# Designing an antibody Fv against a bacterial helix-turn-helix regulator

The target is a helix-turn-helix transcriptional regulator from Rhodobacterales, a type of protein that typically binds DNA. Its chosen site poses a problem of balance. Arginines crowd the surface and call for negative charge, but acids sit among them and would repel it. Two tryptophans and a few threonines add flat, greasy patches and small polar groups. A binder must answer each in the right place.

All structures here are modelled, and every result is a computed shift in binding that nobody has measured. Residues are numbered sequentially along each chain.

Target: MGKNEQPLTEAIADCALISERELAMRWRCTTRTLQRWRAEDYGPHFLRLGGSIRYRLSDIVEYENRHRASPVSR

Starting design, VH and VL: VH: EVQLVQSGAEVKKPGESLKISCQSSGYTLPNYYMGWVRQMPGKGLEWMGIINLGNSKTRYSPSFQGQVTISADKSISTAYLQWSSLKASDTAMYYCVREDDGPFETLKEYWGQGTLVTVSS VL: AIQLTQSPSSLSASVGDRVTITCRASQGDSESSAWYQQKPGKAPKLLIYDLDFLQSGVPSRFSGSGSGTDFTLTISSLQPEDFATYYCQQAYDGPYTFGGGTKVEIK

Predicted complex (target, then binder):
């Protein structure tokens, strides 16, 4: 009865929350862009934790997947 | 080469209405933003609000919510700042600011020359 | 809305000096902070956004840093053209706020 084990560092990273700056760097935009998107109900789901905004990586990836486009092929 | 050209200086009396404009020349994008910044004489900068020219959605600073109206005419790339009834405390320089926005966009920010509004009896 | 406490309100320094201007936000964090320069009779000019990103065309002697609610503009070697008023800016999930300004005078 074996389980698929991940190193502790990877398990911690899987649970880690992504800051607004980190998402802006991932998408090569600004935190101003992300703030405006949230104000307009656009972009990934997010968390309000005290005085901070955070994102789950899974919500970011889900948003990216919803916006995939296929290349045109013949 | 985006340029912002604001309407000329205004001298008004308390109680009068006013609408000032800021026209963006150059390219347009599906979404770009025009904001307004107030600077009272000898004072610092105050952010008033912003409008998305793509969808006309506005956001205001709490200090300016209900005090002014921000609007736009996308067909002529123009944003407006409007008062229904001016007060002497509205005497200030008003700057418009354009910011192009979105993922994978280089940050670009452009400022108008300012519109001086003077409200006195 | 966020309140920003900017210090000092003014300073006087010599060409070549290292100058540091500080802002403290009432809430949020420094990741979305920006710095503006304004010369008399001119519109403000963005220097730094998102804490430490240098805007195109801004000299590398300008830098930003910070952590938590505190953030700082540094001019590593003050030049005569750096005579101006500097404003910090930050937004926490909402309207943007400017600091009160710091007037930099060059001897």
């Amino acid at each position: 009865m074996g389980k698929n084990e991940q190193p502790l560092t990877e398990a911690i990273a899987d649970c880690a929350l992504i800051s607004e700056r980190e998402l802006a760097m991932r998408w090569r935009c600004t935190t101003r862009t992300l703030q405006r998107w949230r104000a307009e109900d656009y972009g990934p789901h997010f968390l309000r934790l005290g005085g901070s905004i955070r994102y789950r990586l899974s919500d970011i990836v889900e948003y990216e997947n919803r916006h995939r486009a296929s290349p045109v092929s013949r | 080469e985006v340029q912002l050209v604001q309407s000329g200086a205004e001298v008004k009396k308390p109680g009068e209405s006013l609408k000032i404009s800021c026209q963006s020349s150059g390219y347009t994008l599906p979404n770009y933003y025009m904001g307004w910044v107030r600077q009272m004489p000898g004072k610092g900068l105050e952010w008033m609000g912003i409008i998305n020219l793509g969808n006309s959605k506005t956001r205001y600073s709490p200090s300016f919510q209900g005090q002014v109206t921000i609007s736009a005419d996308k067909s002529i790339s123009t944003a407006y700042l409007q008062w229904s009834s001016l007060k002497a405390s509205d005497t200030a320089m008003y700057y418009c600011v354009r910011e192009d926005d979105g993922p994978f966009e280089t940050l670009k920010e452009y400022w108008g020359q300012g519109t001086l509004v003077t409200v006195s009896s | 809305a966020i309140q920003l406490t900017q210090s000092p309100s003014s300073l006087s320094a010599s060409v070549g000096d290292r100058v540091t201007i500080t802002c403290r936000a009432s809430q949020g964090d420094s990741e979305s902070s920006a710095w503006y320069q304004q010369k008399p009779g001119k519109a403000p000019k963005l220097l730094i956004y998102d804490l430490d990103f240098l805007q195109s065309g801004v000299p590398s002697r300008f830098s930003g840093s910070g952590s938590g609610t505190d953030f700082t503009l540094t001019i590593s070697s003050l030049q005569p053209e750096d005579f101006a008023t500097y404003y910090c800016q930050q937004a926490y999930d909402g309207p943007y706020t400017f600091g009160g300004g710091t007037k930099v005078e060059i001897k």

The starting design is the first incumbent, the design each mutant must beat.

1. What happens when two acids become plain hydrocarbons, through VH Glu99Ile in CDR-H3 and VL Asp93Val in CDR-L3? This mutant is predicted to bind worse, so the incumbent stays. Its Glu99 forms salt bridges with the target's Arg32 and Arg36, and its Asp93 forms one with Arg48. Isoleucine and valine have no charge to offer those arginines, a probable reason for the loss. The mutant's modelled pose is too uncertain to show what replaces the bridges.

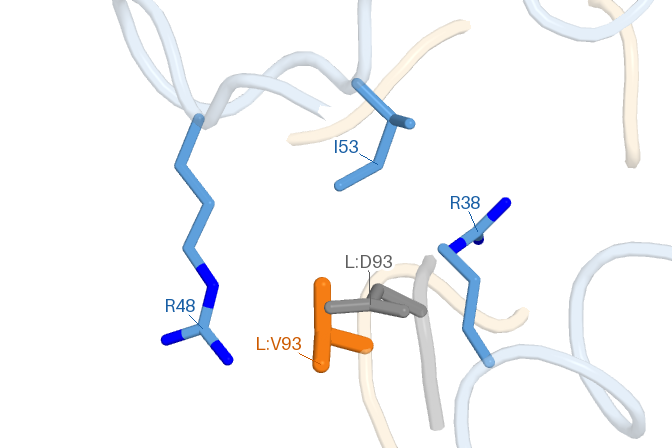
VL Asp93Val near the target's Arg38, Arg48 and Ile53, with the old side chain in gray, the new one in orange and target residues in blue. These views use one predicted model apiece and draw its polar contacts as dashes; the discussion ignores those that don't recur across predictions.

2. Do larger aromatic side chains suit this site, with VH Ile50Tyr in CDR-H2 and VL Ala34Trp in CDR-L1? There is a large predicted gain, and both edits are carried forward. Ile50 makes only slight contact with the target's Arg36, whereas Tyr50 packs against it and hydrogen-bonds to Glu40. Ala34 grazes Arg32, whereas Trp34 packs on Thr30 and Arg32. Broader aromatic surface probably helps, even though VL Glu31 and Tyr36 lose hydrogen bonds. The share owed to each edit is unknown.

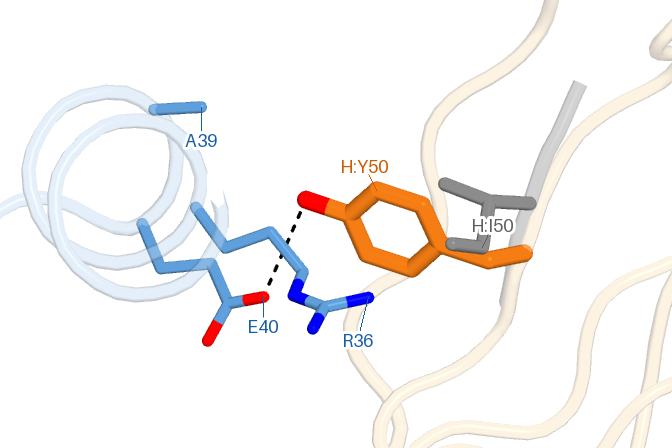
VH Ile50Tyr beside the target's Arg36, Ala39 and Glu40.

3. Can a shorter polar residue and a basic one serve here, as VH Asn52Ser in CDR-H2 and VL Tyr96Lys in CDR-L3? Predicted affinity decreases sharply, and the incumbent stands. Asn52 packs on the target's Glu40 and hydrogen-bonds to it, while Ser52 keeps no steady contact. Tyr96 packs on Arg32 and hydrogen-bonds to Arg36. Lys96 still packs on Arg32, but sets a positive charge near both arginines, so repulsion may well contribute.

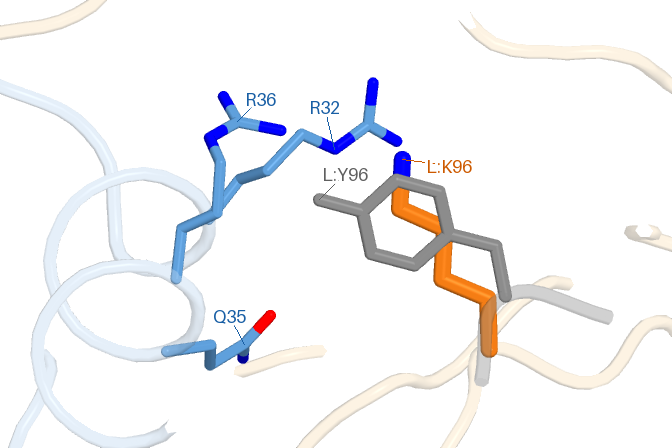
VL Tyr96Lys near the target's Arg32, Gln35 and Arg36.

4. How does the site take three changes of character at once: VH Pro103Gln in CDR-H3, VL Glu31Tyr in CDR-L1 and VL Asp50Leu in CDR-L2? Badly: a large predicted loss, and none is kept. Pro103 packs on the target's Trp27 and Trp37, but Gln103 only grazes its surroundings. Tyr31 still packs on Arg21 and adds Thr31. Asp50 hydrogen-bonds to Thr31, and Leu50 merely packs on Thr30. Leucine's side chain cannot hydrogen-bond, which may explain part of the loss.

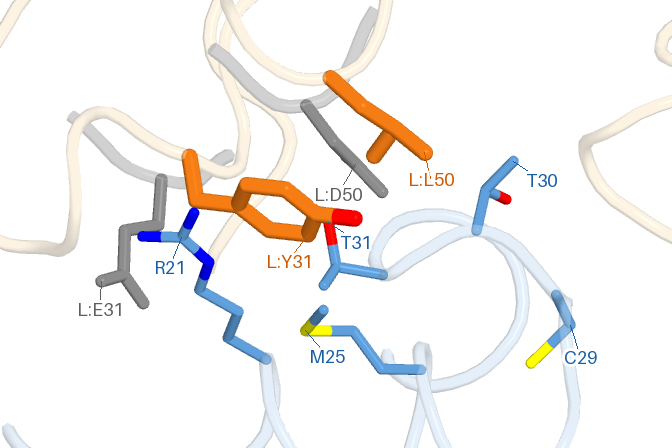
VL Asp50Leu and Glu31Tyr around the target's Arg21, Met25, Cys29, Thr30 and Thr31.

5. Is there room for another acid in CDR-L3, with VL Ala91Asp joined by VL Pro95Thr? This mutant is predicted to bind better, and both edits join the incumbent. Ala91 offers the target's Gln35 a backbone hydrogen bond. Asp91 instead packs on Arg32 and forms a salt bridge with it, a plausible source of the gain. Neither Pro95 nor Thr95 has a steady target contact, so the contacts do not show what that edit does.

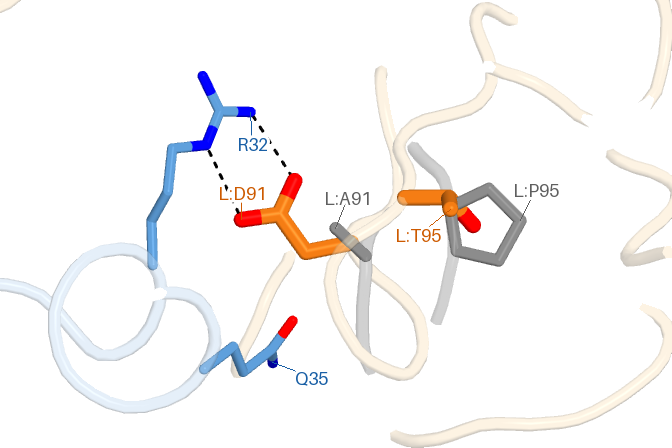
VL Ala91Asp and Pro95Thr near the target's Arg32 and Gln35.

6. Does a longer acid work as well as a shorter one, with VH Asp101Glu in CDR-H3 alongside VL Trp34Ala in CDR-L1 and VL Phe53Tyr in CDR-L2? The trio is predicted to diminish binding greatly, and the incumbent remains. Asp101 hydrogen-bonds to the target's Thr30 and Thr33, but Glu101 hydrogen-bonds to Trp37 instead. Since the charge is unchanged, the added length may be at fault. Ala34 also gives up packing on Thr30 and Arg32, while residue 53 grazes Arg21 and Met25 either way.

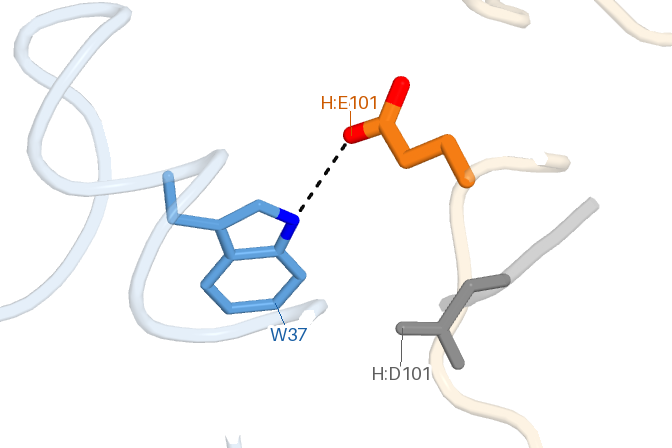
VH Asp101Glu by the target's Trp37, with the old binder laid onto the new pose.

7. What if both VL side chains that pack on Arg32 are trimmed, through Trp34Ala in CDR-L1 and Asp91Ala in CDR-L3? Binding is predicted to be far worse, so neither edit survives. Trp34's packing on the target's Thr30 and Arg32 shrinks to a light touch, and Asp91's salt bridge with Arg32 gives way to a backbone hydrogen bond to Gln35. Alanine supplies neither an aromatic ring nor a charge, the likely weakness here.

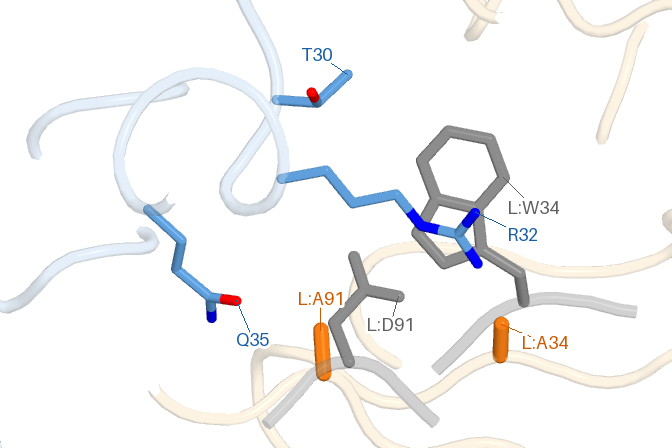
VL Asp91Ala and Trp34Ala near the target's Thr30, Arg32 and Gln35.

8. Can the interface spare one aromatic and one acid, with VH Tyr50Ile in CDR-H2 and VL Asp91Ala in CDR-L3? A predicted loss follows, and the incumbent holds. Tyr50 packs on the target's Arg36, which Ile50 scarcely meets. Ala91 again lacks the salt bridge with Arg32 and makes only light contact there. Less aromatic surface and less negative charge facing arginines would fit the result, without dividing the blame.

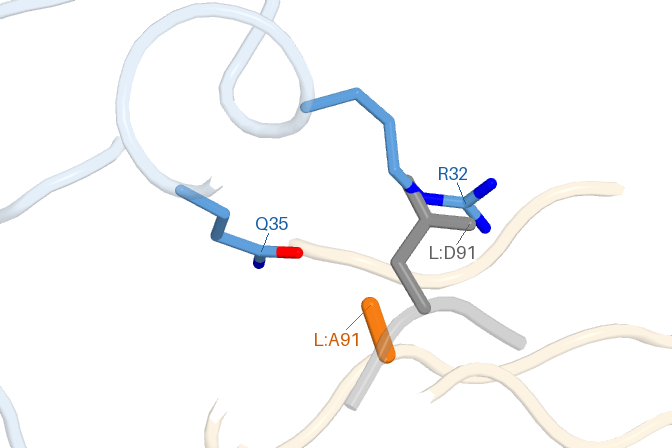
VL Asp91Ala beside the target's Arg32 and Gln35.

9. Would more bulk in CDR-H3 and more charge in CDR-L1 help, as VH Gly102Leu and VL Ser32Asp? The pair is predicted to bind worse and is dropped. Gly102 lies lightly against the target's Trp27, Arg28, Cys29 and Thr33, but Leu102 has no steady contact. Asp32 keeps Ser32's hydrogen bonds to Thr31 and Gln35, yet brings a negative charge close to Glu20. That repulsion is a reasonable suspect.

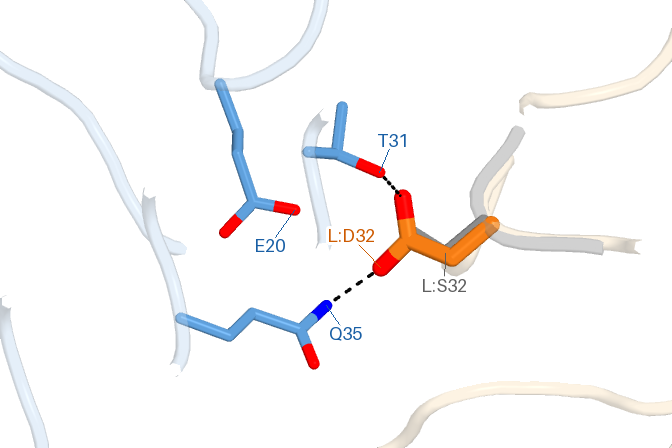
VL Ser32Asp near the target's Glu20, Thr31 and Gln35.

10. How do three reshuffled aromatic positions fare: VH Tyr33Trp in CDR-H1, VH Phe104Tyr in CDR-H3 and VL Tyr96Ser in CDR-L3? Together they are predicted to boost binding, and all three are carried forward. Trp33 keeps the hydrogen bond to the target's Glu40 and packs on Thr33, Arg36 and Trp37. Tyr104 keeps its packing on Trp27 and Arg28, adding a hydrogen bond to Arg26's backbone. Ser96 only grazes Arg32. Trp33's larger ring may outweigh that lost packing.

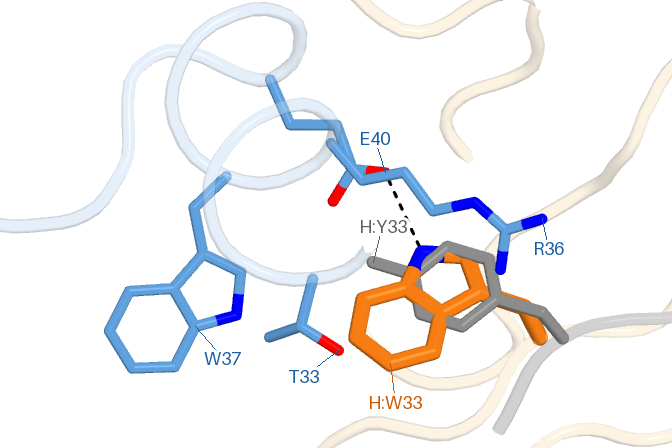
VH Tyr33Trp among the target's Thr33, Arg36, Trp37 and Glu40.

11. With Trp33 in place, are the other large aromatics still needed, or will VH Tyr50Ile and VL Trp34Ala do? Predicted affinity decreases, and the incumbent keeps both. Ile50 still packs on the target's Arg36 but loses the hydrogen bond to Glu40, which a hydrocarbon side chain cannot make. Ala34 has no steady contact where Trp34 packs on Thr30 and Arg32. Either change could contribute.

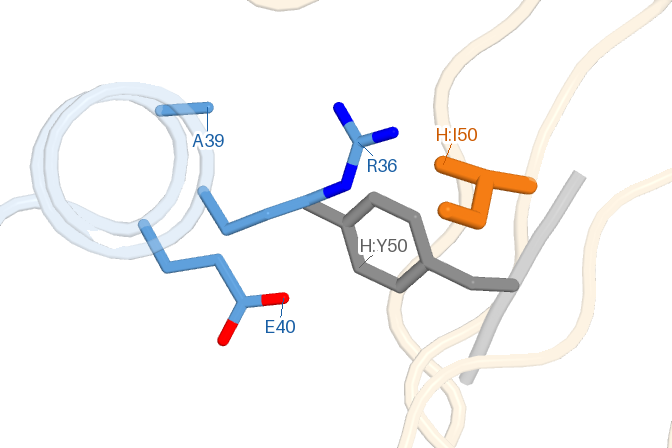
VH Tyr50Ile near the target's Arg36, Ala39 and Glu40.

12. Can neutral polar groups stand in, with VH Tyr50Gln, VH Glu99Gln and VL Asp50Thr? The result is a large predicted loss, and the incumbent is unchanged. Gln50 hydrogen-bonds to the target's Arg36 but gives up Tyr50's packing and its bond to Glu40. Gln99 has one hydrogen bond to Arg32 in place of salt bridges with Arg32 and Arg36. Thr50 packs on Arg21, without Asp50's contacts to Thr30 and Thr31. Lost negative charge is a likely factor.

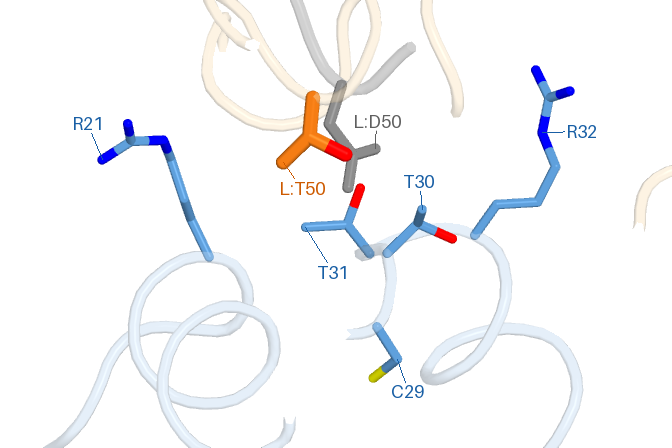
VL Asp50Thr around the target's Arg21, Cys29, Thr30, Thr31 and Arg32.

13. Is a still bigger ring welcome in CDR-H2, with VH Tyr50Trp, while VH Glu109Arg reverses a charge in CDR-H3? This mutant is predicted to bind far worse and is set aside. Trp50 loses both the packing on the target's Arg36 and the hydrogen bond to Glu40, only brushing Arg32. Arg109 places a positive charge near Arg32, where Glu109 made light contact. Excess size and like charge are both plausible causes.

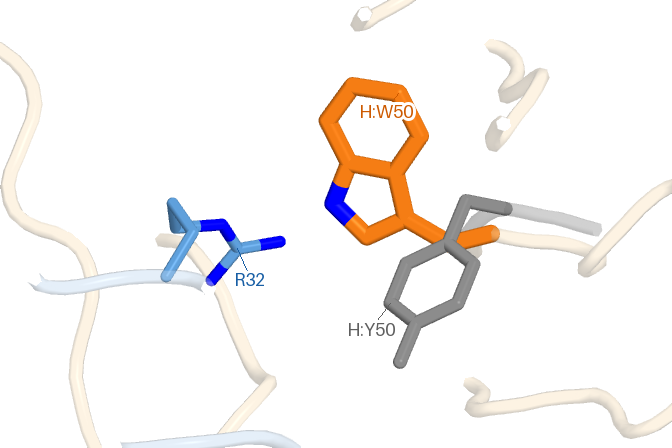
VH Tyr50Trp near the target's Arg32, with the old binder laid onto the new pose.

14. How much do finer details matter, tested by VH Tyr50Phe, VH Tyr104His and VL Asp52Ser in CDR-L2? Enough for a predicted loss, and the incumbent stays. Phe50 still packs on the target's Arg36 but lacks the hydrogen bond to Glu40. His104 loses the packing on Trp27 and Arg28, and Ser52 swaps a salt bridge with Arg21 for a hydrogen bond. Weaker polar and charged contacts probably share the cost.

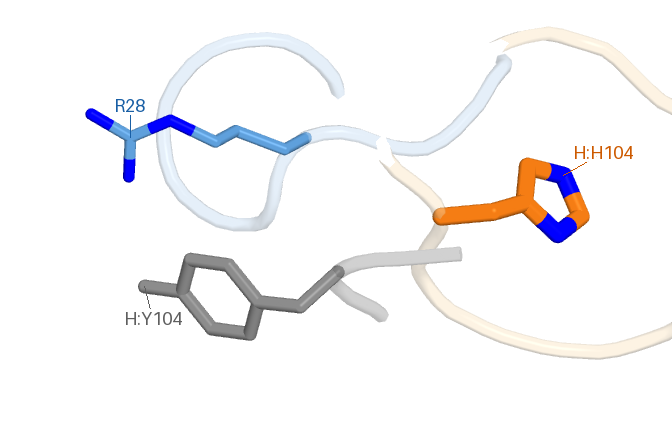
VH Tyr104His by the target's Arg28, with the old binder laid onto the new pose.

15. Can VL accept a smaller framework residue and a long basic one, as Tyr49Leu and Gly94Arg in CDR-L3? Predicted binding falls steeply, and both are rejected. Leu49 still packs on the target's Thr30, as Tyr49 does. Gly94's backbone hydrogen bond to Gln35 disappears, while Arg94 packs on Ala39 and puts its positive charge close to Arg48. Repulsion between the arginines may be part of the reason.

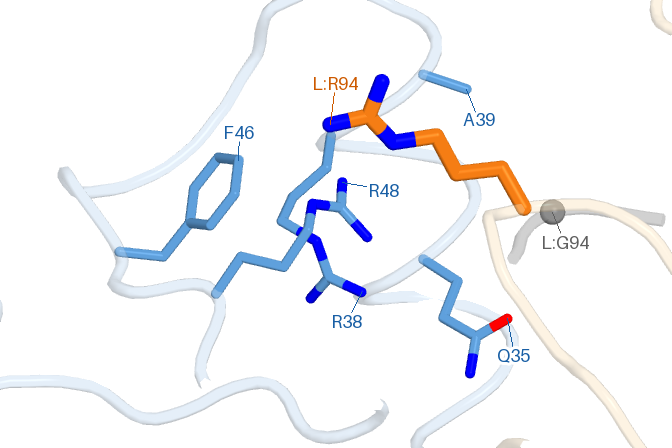
VL Gly94Arg near the target's Gln35, Arg38, Ala39, Phe46 and Arg48.

16. Does the hydroxyl of Tyr104 matter, or the length of its acidic neighbor, when VH carries Tyr104Phe and Glu105Asp in CDR-H3? Predicted binding is essentially unchanged, so the incumbent stays. Phe104 loses the hydrogen bond to the backbone of the target's Arg26 but keeps the packing on Trp27 and Arg28. Asp105, like Glu105, only grazes Arg28. The shared aromatic ring probably matters more than the hydroxyl.

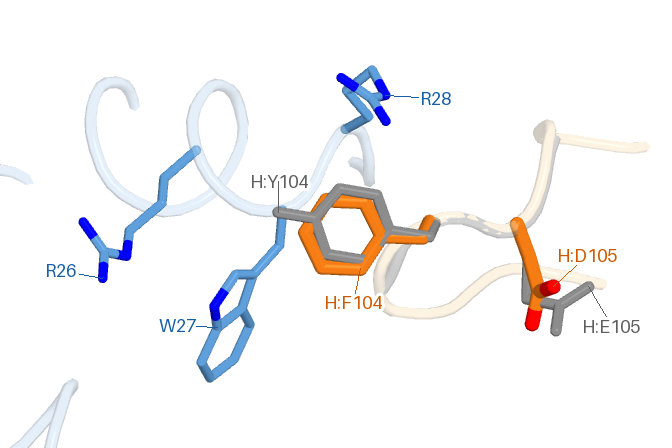
VH Tyr104Phe and Glu105Asp near the target's Arg26, Trp27 and Arg28.

The best design overall is therefore the mutant from paragraph 10. It carries VH Tyr33Trp, Ile50Tyr and Phe104Tyr, with VL Ala34Trp, Asp91, Thr95 and Ser96, and is predicted to bind far better than the starting design.

Final design, VH and VL: VH: EVQLVQSGAEVKKPGESLKISCQSSGYTLPNYWMGWVRQMPGKGLEWMGYINLGNSKTRYSPSFQGQVTISADKSISTAYLQWSSLKASDTAMYYCVREDDGPYETLKEYWGQGTLVTVSS VL: AIQLTQSPSSLSASVGDRVTITCRASQGDSESSWWYQQKPGKAPKLLIYDLDFLQSGVPSRFSGSGSGTDFTLTISSLQPEDFATYYCQQDYDGTSTFGGGTKVEIK

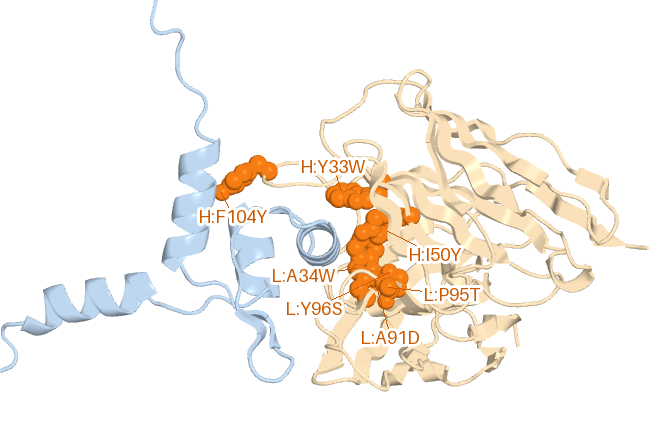
The whole final complex, with the target in pale blue, the binder in pale orange and the side chains that differ from the start as orange spheres.

What does this target want? The predictions favor acids facing its arginines: VH Glu99 for Arg32 and Arg36, and in VL, Asp91 for Arg32, Asp52 for Arg21 and Asp93 for Arg48. VL Asp50 also looks valuable, for its hydrogen bonds to Thr31. Every replacement of these acids came with a predicted loss, though always beside other edits.

They also favor aromatics that suit their place. VH 50 seems to want tyrosine, which both packs on Arg36 and reaches Glu40; isoleucine, glutamine, tryptophan and phenylalanine all appeared in weaker mutants. Tryptophan looks good at VL 34 and promising at VH 33, while VH 104 appears to accept tyrosine or phenylalanine. VH Asn52, Asp101 and Pro103 are best kept, on less evidence.

What to avoid is positive charge near the arginines, as at VL 94, VL 96 and VH 109, and an added acid near Glu20, as at VL 32. VL 96 can be a small serine. Because edits were tried in groups, these remain leanings rather than rules.